# Mutating an antibody against the quinol monooxygenase YgiN

The target was the quinol monooxygenase YgiN from Nocardioidaceae: MINVTAAITVKPGQGPALEAAFAAARPDTLQEPGCLRYDLQRVRRSDDRYLVLETWASPAALKEHGSTERFADFGKALSEIVAGAPDVTVYEPVGEQVALG

The starting binder was an antibody Fv: VH: DVQLQESGPSLVKPSQTLSLTCSVTGDSDGILGGSWIRKFPGNRLEYMGFVAYFGFSAYNPSLKSRISITRDTSKNQYYLDLNSVTTEDTATYYCANQRLEYWGQGTLVTVSA VL: DIVLTQSPATLSVTPGNSVSLSCRASQSVDDYLHWYQQKSHESPRLLIKYATKLESGIPSRFSGSGSGTDFTLSINSVETEDFGMYFCQQSKGLHITFGGGTKLEIK

Folding the sequences together gives this model.
Amino acid sequence: MINVTAAITVKPGQGPALEAAFAAARPDTLQEPGCLRYDLQRVRRSDDRYLVLETWASPAALKEHGSTERFADFGKALSEIVAGAPDVTVYEPVGEQVALG
Amino acid sequence: DVQLQESGPSLVKPSQTLSLTCSVTGDSDGILGGSWIRKFPGNRLEYMGFVAYFGFSAYNPSLKSRISITRDTSKNQYYLDLNSVTTEDTATYYCANQRLEYWGQGTLVTVSA
Amino acid sequence: DIVLTQSPATLSVTPGNSVSLSCRASQSVDDYLHWYQQKSHESPRLLIKYATKLESGIPSRFSGSGSGTDFTLSINSVETEDFGMYFCQQSKGLHITFGGGTKLEIK
Repeated sequence: MINVTAAITVKPGQGPALEAAFAAARPDTLQEPGCLRYDLQRVRRSDDRYLVLETWASPAALKEHGSTERFADFGKALSEIVAGAPDVTVYEPVGEQVALG
Repeated sequence: DVQLQESGPSLVKPSQTLSLTCSVTGDSDGILGGSWIRKFPGNRLEYMGFVAYFGFSAYNPSLKSRISITRDTSKNQYYLDLNSVTTEDTATYYCANQRLEYWGQGTLVTVSA
Repeated sequence: DIVLTQSPATLSVTPGNSVSLSCRASQSVDDYLHWYQQKSHESPRLLIKYATKLESGIPSRFSGSGSGTDFTLSINSVETEDFGMYFCQQSKGLHITFGGGTKLEIK
């Protein structure tokens, strides 16, 4: 099990566009093998700073996710609205974790 | 223990396309994205562009009409294509991760008739 | 686009002395300014990230300071292994750029 954060800053006024693009991709992404979490967060009191929270059963599942046409389509939408390169970090769990249902 | 390695031709003729591969090995996190950078004779570094984890690419504006950076996640590889090369494109080409923390050894490409 | 101007172009120093290398950005890059060392026949090596944060494995004689448009790399008590090229690099936005470099050489 691995977690991923992707920090995304959008151009001024582009928050709704990011939110819409993520919402369009999310339902089918959650059906991908090994997808355990796929959630968008907005930084409190910000109109343009976001974090995607992902949990994948394995690095192999994450790699397959990155190969999907749906992910490429989301990336295409993202390229039009980002103010900078998204900052992506991959984590492995440390110690006991709470089960999320 | 992530390692990056450039591969491709060392000699390219003017007007051809320069194509390079970056192979990522070692402890891969299951994500793939990275950058291409080149160093000209005279020690000037030029950032060429990247392909992001999300699959989109962004390029140095001076190269925009001639450059393509793509990836194949299943092979753990990403690629540089530079069209219509001239002798001004003679340089050492490096691949690196997106944050430029890990660099390949570099490969010298000479553009000459 | 953001131009990074490094000065001096060449800096001659006797080992044991301290030096400072300058990087000036044409517009604010906040703290998205990073420093690299490149020795002959080697790949660039990250020294300092985000203006001031020393990369793991880099000797503590290296330090960075500044924000916005004016940045400094300092080397306290230069050692013979420190000679080579030094580059600044900015990562604000999508158009990453490098400075022209400073050559640090033995006096």

Binder residues carry HC (heavy chain) or LC (light chain), numbered sequentially along each chain; unprefixed residues belong to the target. The site spanned a helical stretch from L62 to S79, a loop from V82 to P86, and strand residues including A6, E54 and D87 to V90.

All structures and binding changes here were computed, not measured in the lab. Each round started from the best design so far and was compared with it.

## Round 1: HC R99->K

HC R99, in CDR-H3, formed a salt bridge with D87 and hydrogen bonds to T89 and the V88 backbone. Lysine was predicted to be neutral for binding, and the starting design stayed. It reproduced those interactions, suggesting that either positive side chain could serve, although HC Y53 lost contact with L62.

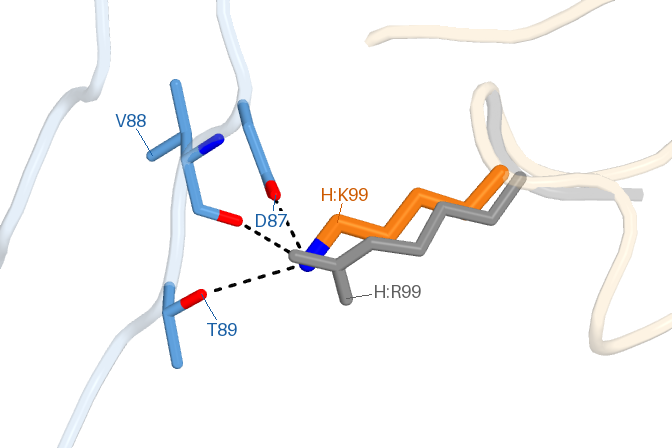
HC R99->K beside target D87, V88 and T89, with the old side chain gray, the new one orange and the target blue. Only one of the repeated predictions is pictured each time, with dashes for its possible hydrogen bonds; a bond that most other predictions lack is treated as absent in the text.

## Round 2: HC Q98->D

HC Q98, also in CDR-H3, hydrogen-bonded to the P86 backbone. My read of the prediction: probably a large loss in affinity. The model could not place the antibody reliably. Aspartate may have brought an unwelcome negative charge near D87.

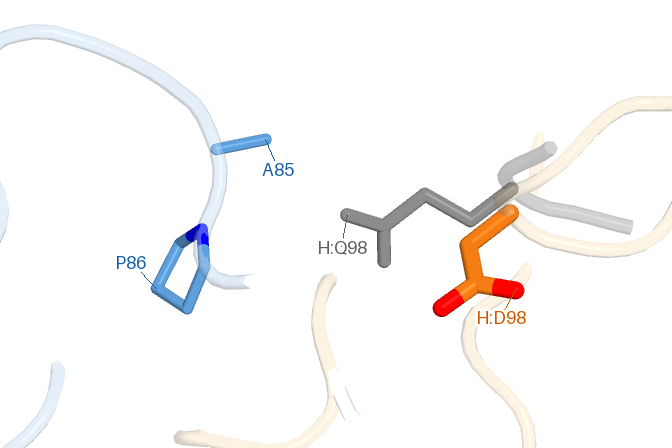
HC Q98->D with target A85 and P86.

## Round 3: HC G30->R and HC F56->Y

HC G30, in CDR-H1, shared a backbone hydrogen bond with K63, while HC F56, in CDR-H2, lay against G75, L78, S79, V82 and P86. According to the prediction, this variant bound far worse, with no dependable pose. Arginine might have repelled K63, or tyrosine's hydroxyl might have crowded a largely nonpolar patch.

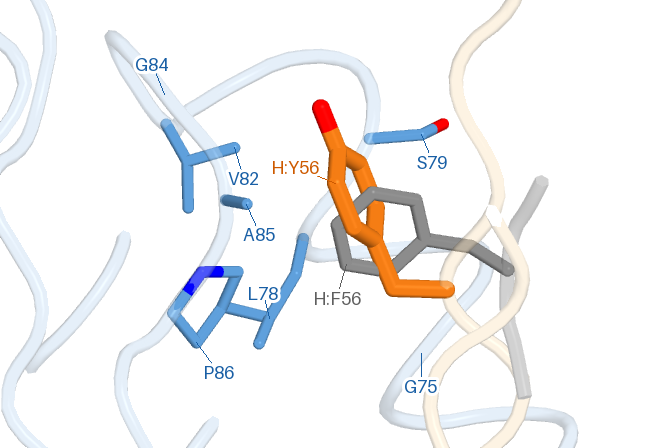
HC F56->Y with target G75, L78, S79, V82 and P86.

## Round 4: HC Y53->H and HC F56->L

HC Y53, in CDR-H2, hydrogen-bonded to E54 and rested against L62, F71 and V88; HC F56 covered the patch around L78. Predicted affinity decreased, and the binding geometry became uncertain. Both replacements were smaller, so either could have left space unfilled.

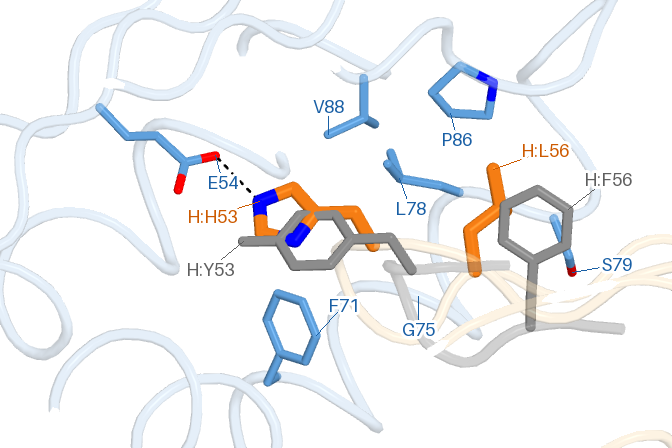
HC Y53->H and HC F56->L with target E54, F71, L78, P86 and V88.

## Round 5: HC F56->W and LC G93->R

HC F56 sat against L78 and its neighbors, and LC G93, in CDR-L3, grazed A83, G84 and A85. The pair was predicted to be very detrimental, and no convincing complex emerged. Added bulk at either site could have been responsible.

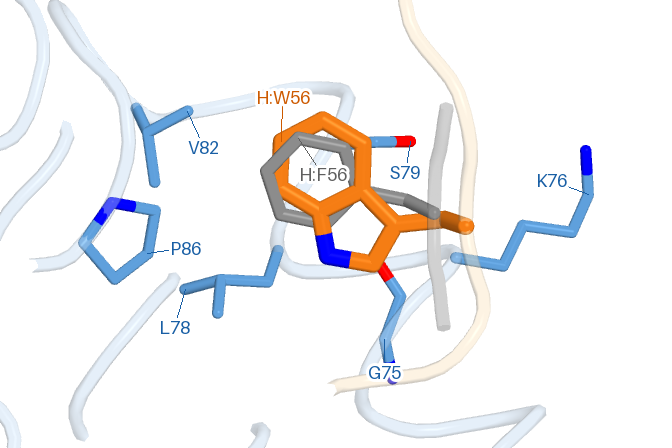
HC F56->W with target G75, L78, S79, V82 and P86.

## Round 6: HC L32->P and HC R99->K

HC L32, in CDR-H1, had no consistent target contact, while HC R99 engaged D87, V88 and T89. The model pointed to a probable gain in affinity, and both mutations were kept.

The proline stayed off the target, and the lysine held the salt bridge without the hydrogen bonds. HC I31 traded V90 for G66, and HC F54 reached I8, while HC Y53 lost L62 and HC R71 lost its bond to G66. Since lysine alone had been neutral, proline probably mattered, perhaps by stiffening the loop.

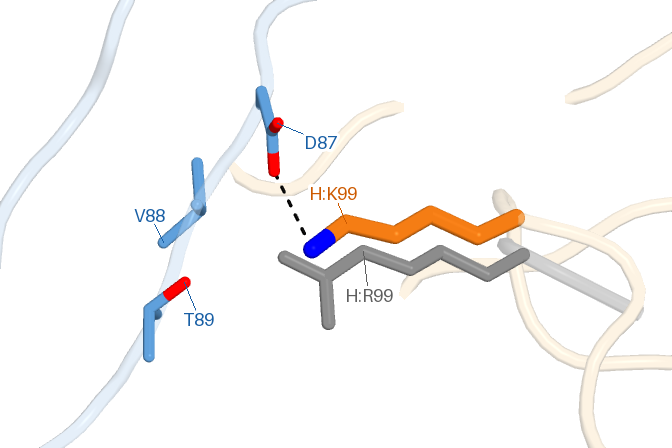
HC R99->K with target D87, V88 and T89.

## Round 7: HC G30->A

By now HC G30 only brushed K63. The alanine variant was predicted to bind better and became the best design so far. Alanine nestled against P59, L62 and K63, and framework residue HC T73 gained a hydrogen bond to K63 involving the backbone. The methyl group probably filled a small gap beside the helix.

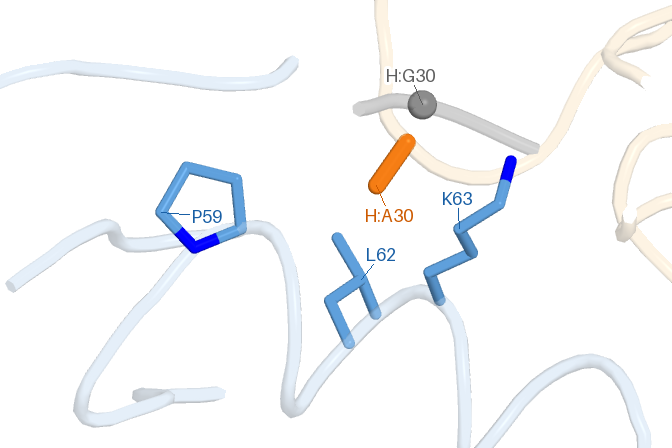
HC G30->A with target P59, L62 and K63.

## Round 8: LC L94->H

LC L94, in CDR-L3, leaned on V82 and G84. With histidine there, computed affinity fell sharply. The new residue made no lasting contact, plausibly because a polar ring suited this nonpolar stretch of loop poorly.

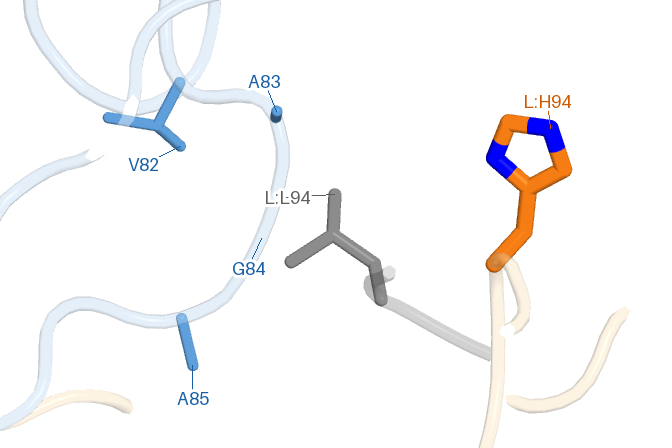
LC L94->H with target V82, A83, G84 and A85.

## Round 9: LC Y50->V and LC L94->D

LC Y50, in CDR-L2, skimmed D87, and LC L94 touched V82 and G84. Together the mutations were predicted to be strongly detrimental. Neither replacement engaged the target, and HC T73 lost its hydrogen bond to K63. Losing the leucine again was a plausible cause, though valine may have contributed.

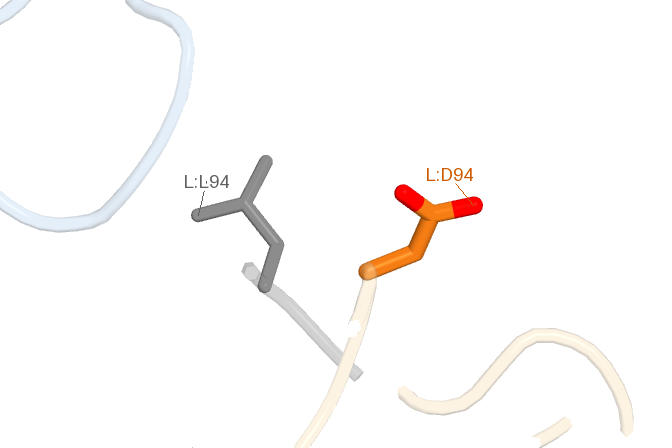
LC L94->D, with no target residue near enough to draw.

## Round 10: HC S28->E

HC S28, in CDR-H1, made no regular contact with the target. My read of the model: probably no real difference in affinity, so serine stayed. The new residue formed a backbone-mediated hydrogen bond with K63, and HC D29 shifted from V90 to P59, but HC A30 lost P59 and L62. The gains and losses may have cancelled.

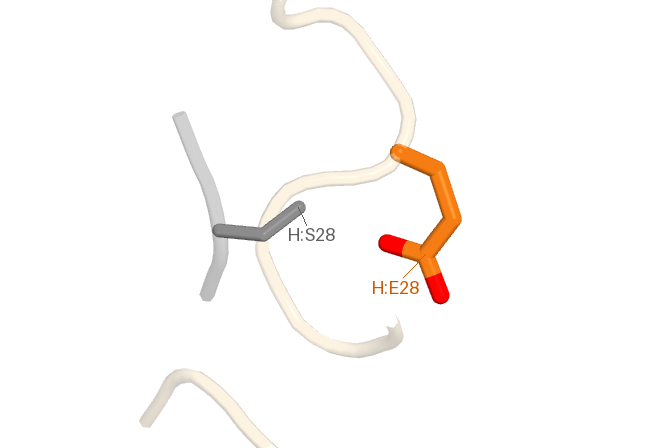
HC S28->E, with no target residue within drawing range.

## Round 11: HC Q98->N

HC Q98 still hydrogen-bonded to the P86 backbone. According to the prediction, the asparagine variant bound about as well, and it was not adopted. The shorter amide lost steady contact, so that bond looked dispensable. Aspartate has nearly the same shape, which suggests that charge was the problem in round 2.

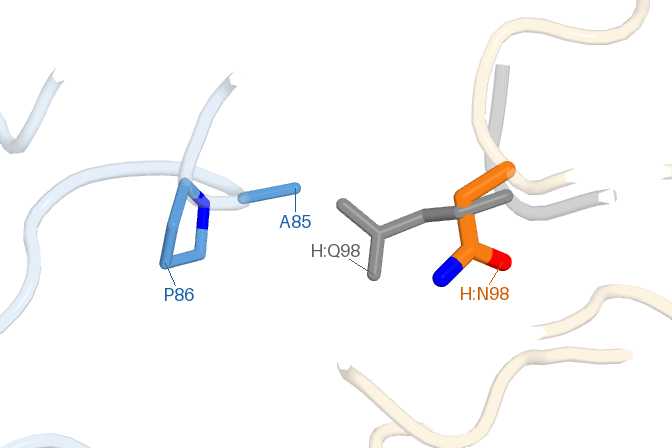
HC Q98->N with target A85 and P86.

## Round 12: HC I31->V and HC Y53->R

HC I31, in CDR-H1, pressed against L62, G66 and F71, while HC Y53 bonded to E54 and touched F71 and V88. Predicted affinity dropped steeply, with no trustworthy pose. Arginine could in principle pair with E54, but may have fitted its hydrophobic surroundings badly. Valine may also have weakened the packing.

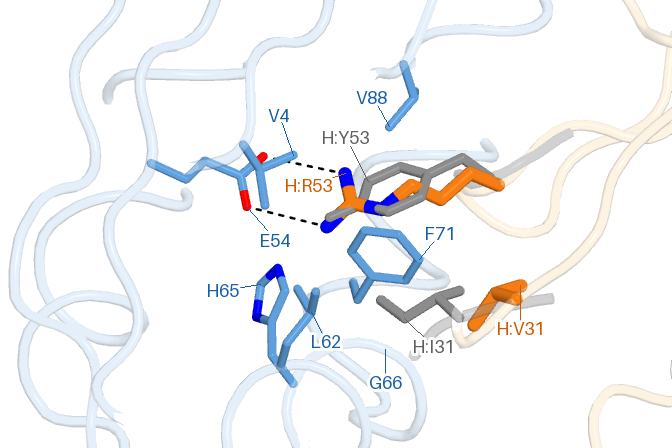
HC I31->V and HC Y53->R with target E54, L62, G66, F71 and V88.

## Round 13: HC Y53->A and LC Y50->W

HC Y53 spanned E54, F71 and V88, whereas LC Y50 only just reached D87. This combination was predicted to harm binding severely, and the antibody's placement was unresolved. Alanine removed both ring and hydroxyl, a likely cost, though tryptophan's share could not be separated.

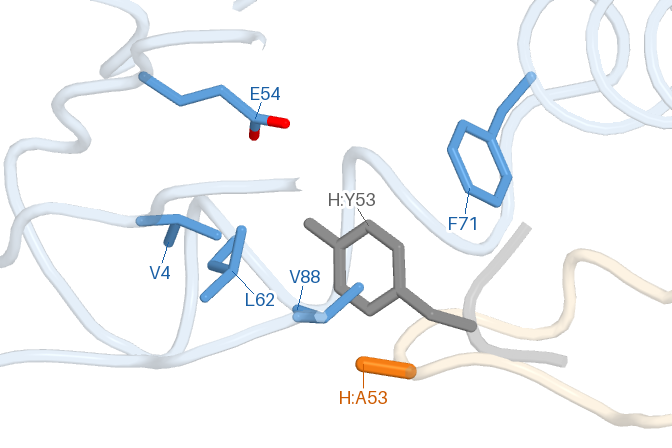
HC Y53->A with target V4, E54, L62, F71 and V88.

## Round 14: LC L94->Q

LC L94 was the light chain's foothold on V82 and G84. The prediction for glutamine was a probable large loss in affinity. Like histidine and aspartate, it found no stable contact, strengthening the inference that this position needed a hydrophobic side chain.

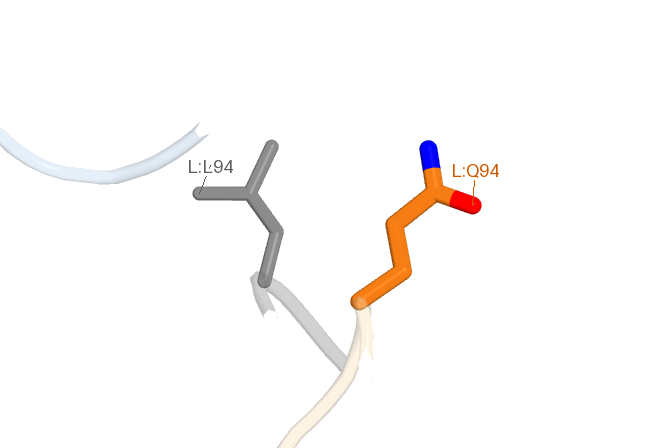
LC L94->Q, with no target residue close enough to show.

## Round 15: HC I31->H and HC K99->L

HC I31 contacted L62, G66 and F71, and HC K99 paired with D87. The variant was predicted to bind much worse, and its docking was unreliable. Histidine added polarity to a greasy contact and leucine could not form the salt bridge; either might explain the result.

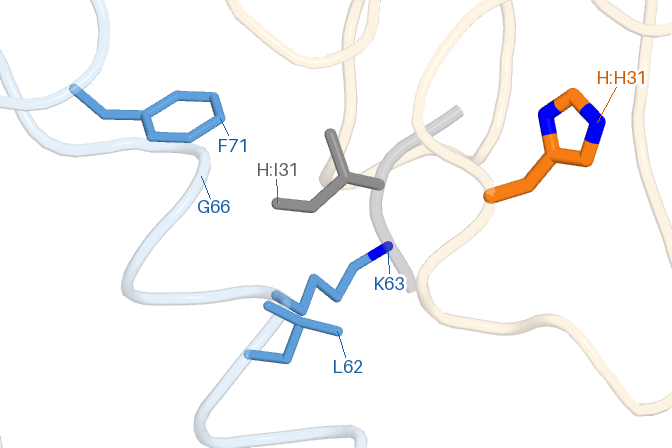
HC I31->H, overlaid on the earlier pose, with target L62, K63, G66 and F71.

## Round 16: HC Y53->Q

HC Y53, with its bond to E54 and its ring against F71 and V88, was now changed alone. Expected affinity decreased greatly, and the model settled on no clear pose. Glutamine can hydrogen-bond, but probably lacked tyrosine's reach and broad aromatic surface, a combination missing from every replacement tried here.

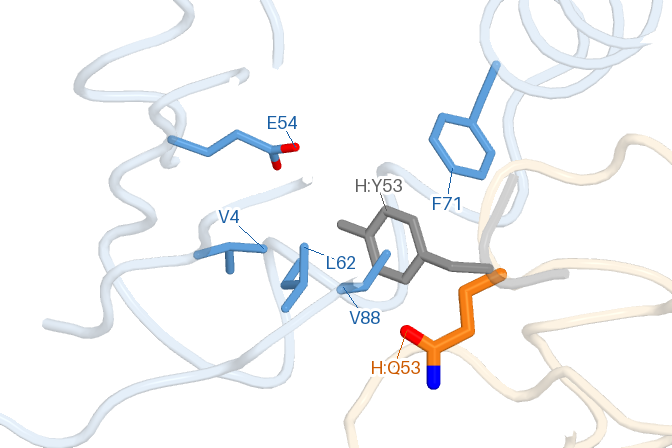
HC Y53->Q with target V4, E54, L62, F71 and V88.

## Round 17: HC F56->G and LC G93->Q

HC F56 covered the patch from G75 to P86, and LC G93 lightly touched A83, G84 and A85. The pair was predicted to be highly detrimental, leaving no credible pose. Glycine would have uncovered the patch, though glutamine might also have disturbed CDR-L3.

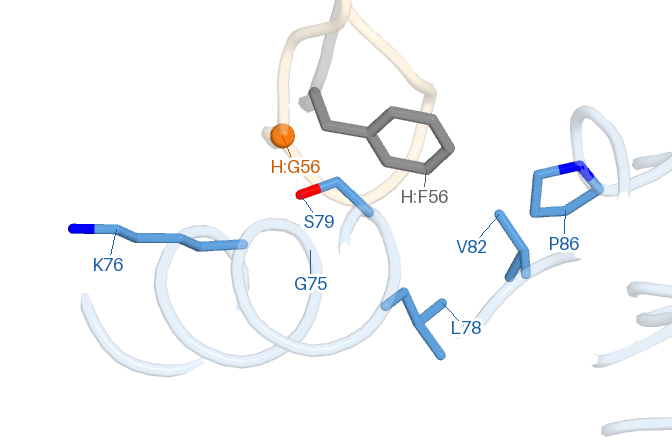
HC F56->G with target G75, L78, S79, V82 and P86.

## Round 18: HC A52->S and LC K92->L

Neither HC A52, in CDR-H2, nor LC K92, in CDR-L3, had a persistent target contact. My read of the prediction: probably a gain in affinity, and both were kept. The new residues also stayed clear of the target, so contacts did not explain the gain, and neither mutation could be credited alone.

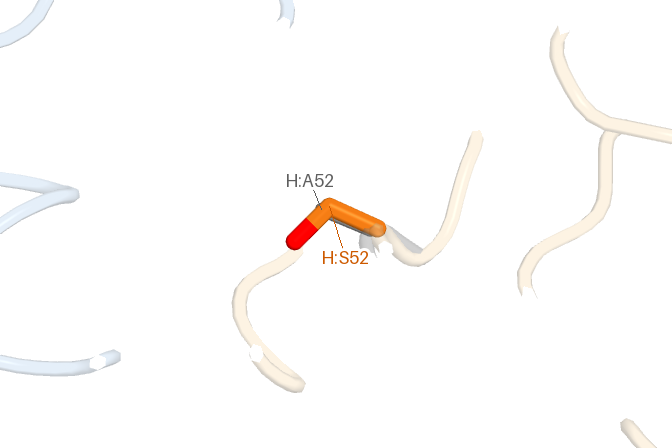
HC A52->S, with no target residue near enough to appear.

## The final design

The best design carried HC G30->A, HC L32->P, HC A52->S, HC R99->K and LC K92->L: VH: DVQLQESGPSLVKPSQTLSLTCSVTGDSDAIPGGSWIRKFPGNRLEYMGFVSYFGFSAYNPSLKSRISITRDTSKNQYYLDLNSVTTEDTATYYCANQKLEYWGQGTLVTVSA VL: DIVLTQSPATLSVTPGNSVSLSCRASQSVDDYLHWYQQKSHESPRLLIKYATKLESGIPSRFSGSGSGTDFTLSINSVETEDFGMYFCQQSLGLHITFGGGTKLEIK

It was predicted to bind far better than the start, with a confidently modelled interface. HC K99 again hydrogen-bonded to V88 and T89, and HC N76 bonded to K63. HC D27 lay near the like-charged E92, an untested possible weakness.

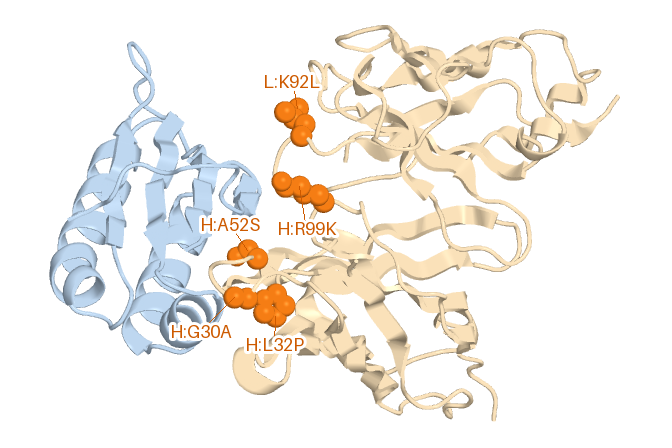
The final complex, with the target pale blue, the binder pale orange and the mutated side chains as orange spheres.

## What this target wants from a binder

The predictions favor an aromatic core in CDR-H2: tyrosine at HC 53 for E54, F71 and V88, and phenylalanines at HC 54 and HC 56 for the hydrophobic surface around L78 and P86. The evidence is firmest for HC Y53, since HC F54 was never mutated and HC F56 never changed alone.

Around that core, they favor a small alanine at HC 30 against the helix, leucine at LC 94 against V82, and a neutral amide at HC 98. With less certainty, they support isoleucine at HC 31 and a positive charge at HC 99 facing D87. Residues outside direct contact are also worth exploring, as proline at HC 32 and the paired serine at HC 52 and leucine at LC 92 suggested.

They argue against a negative charge at HC 98, polar side chains at LC 94, and reshaping the aromatic residues that were tested.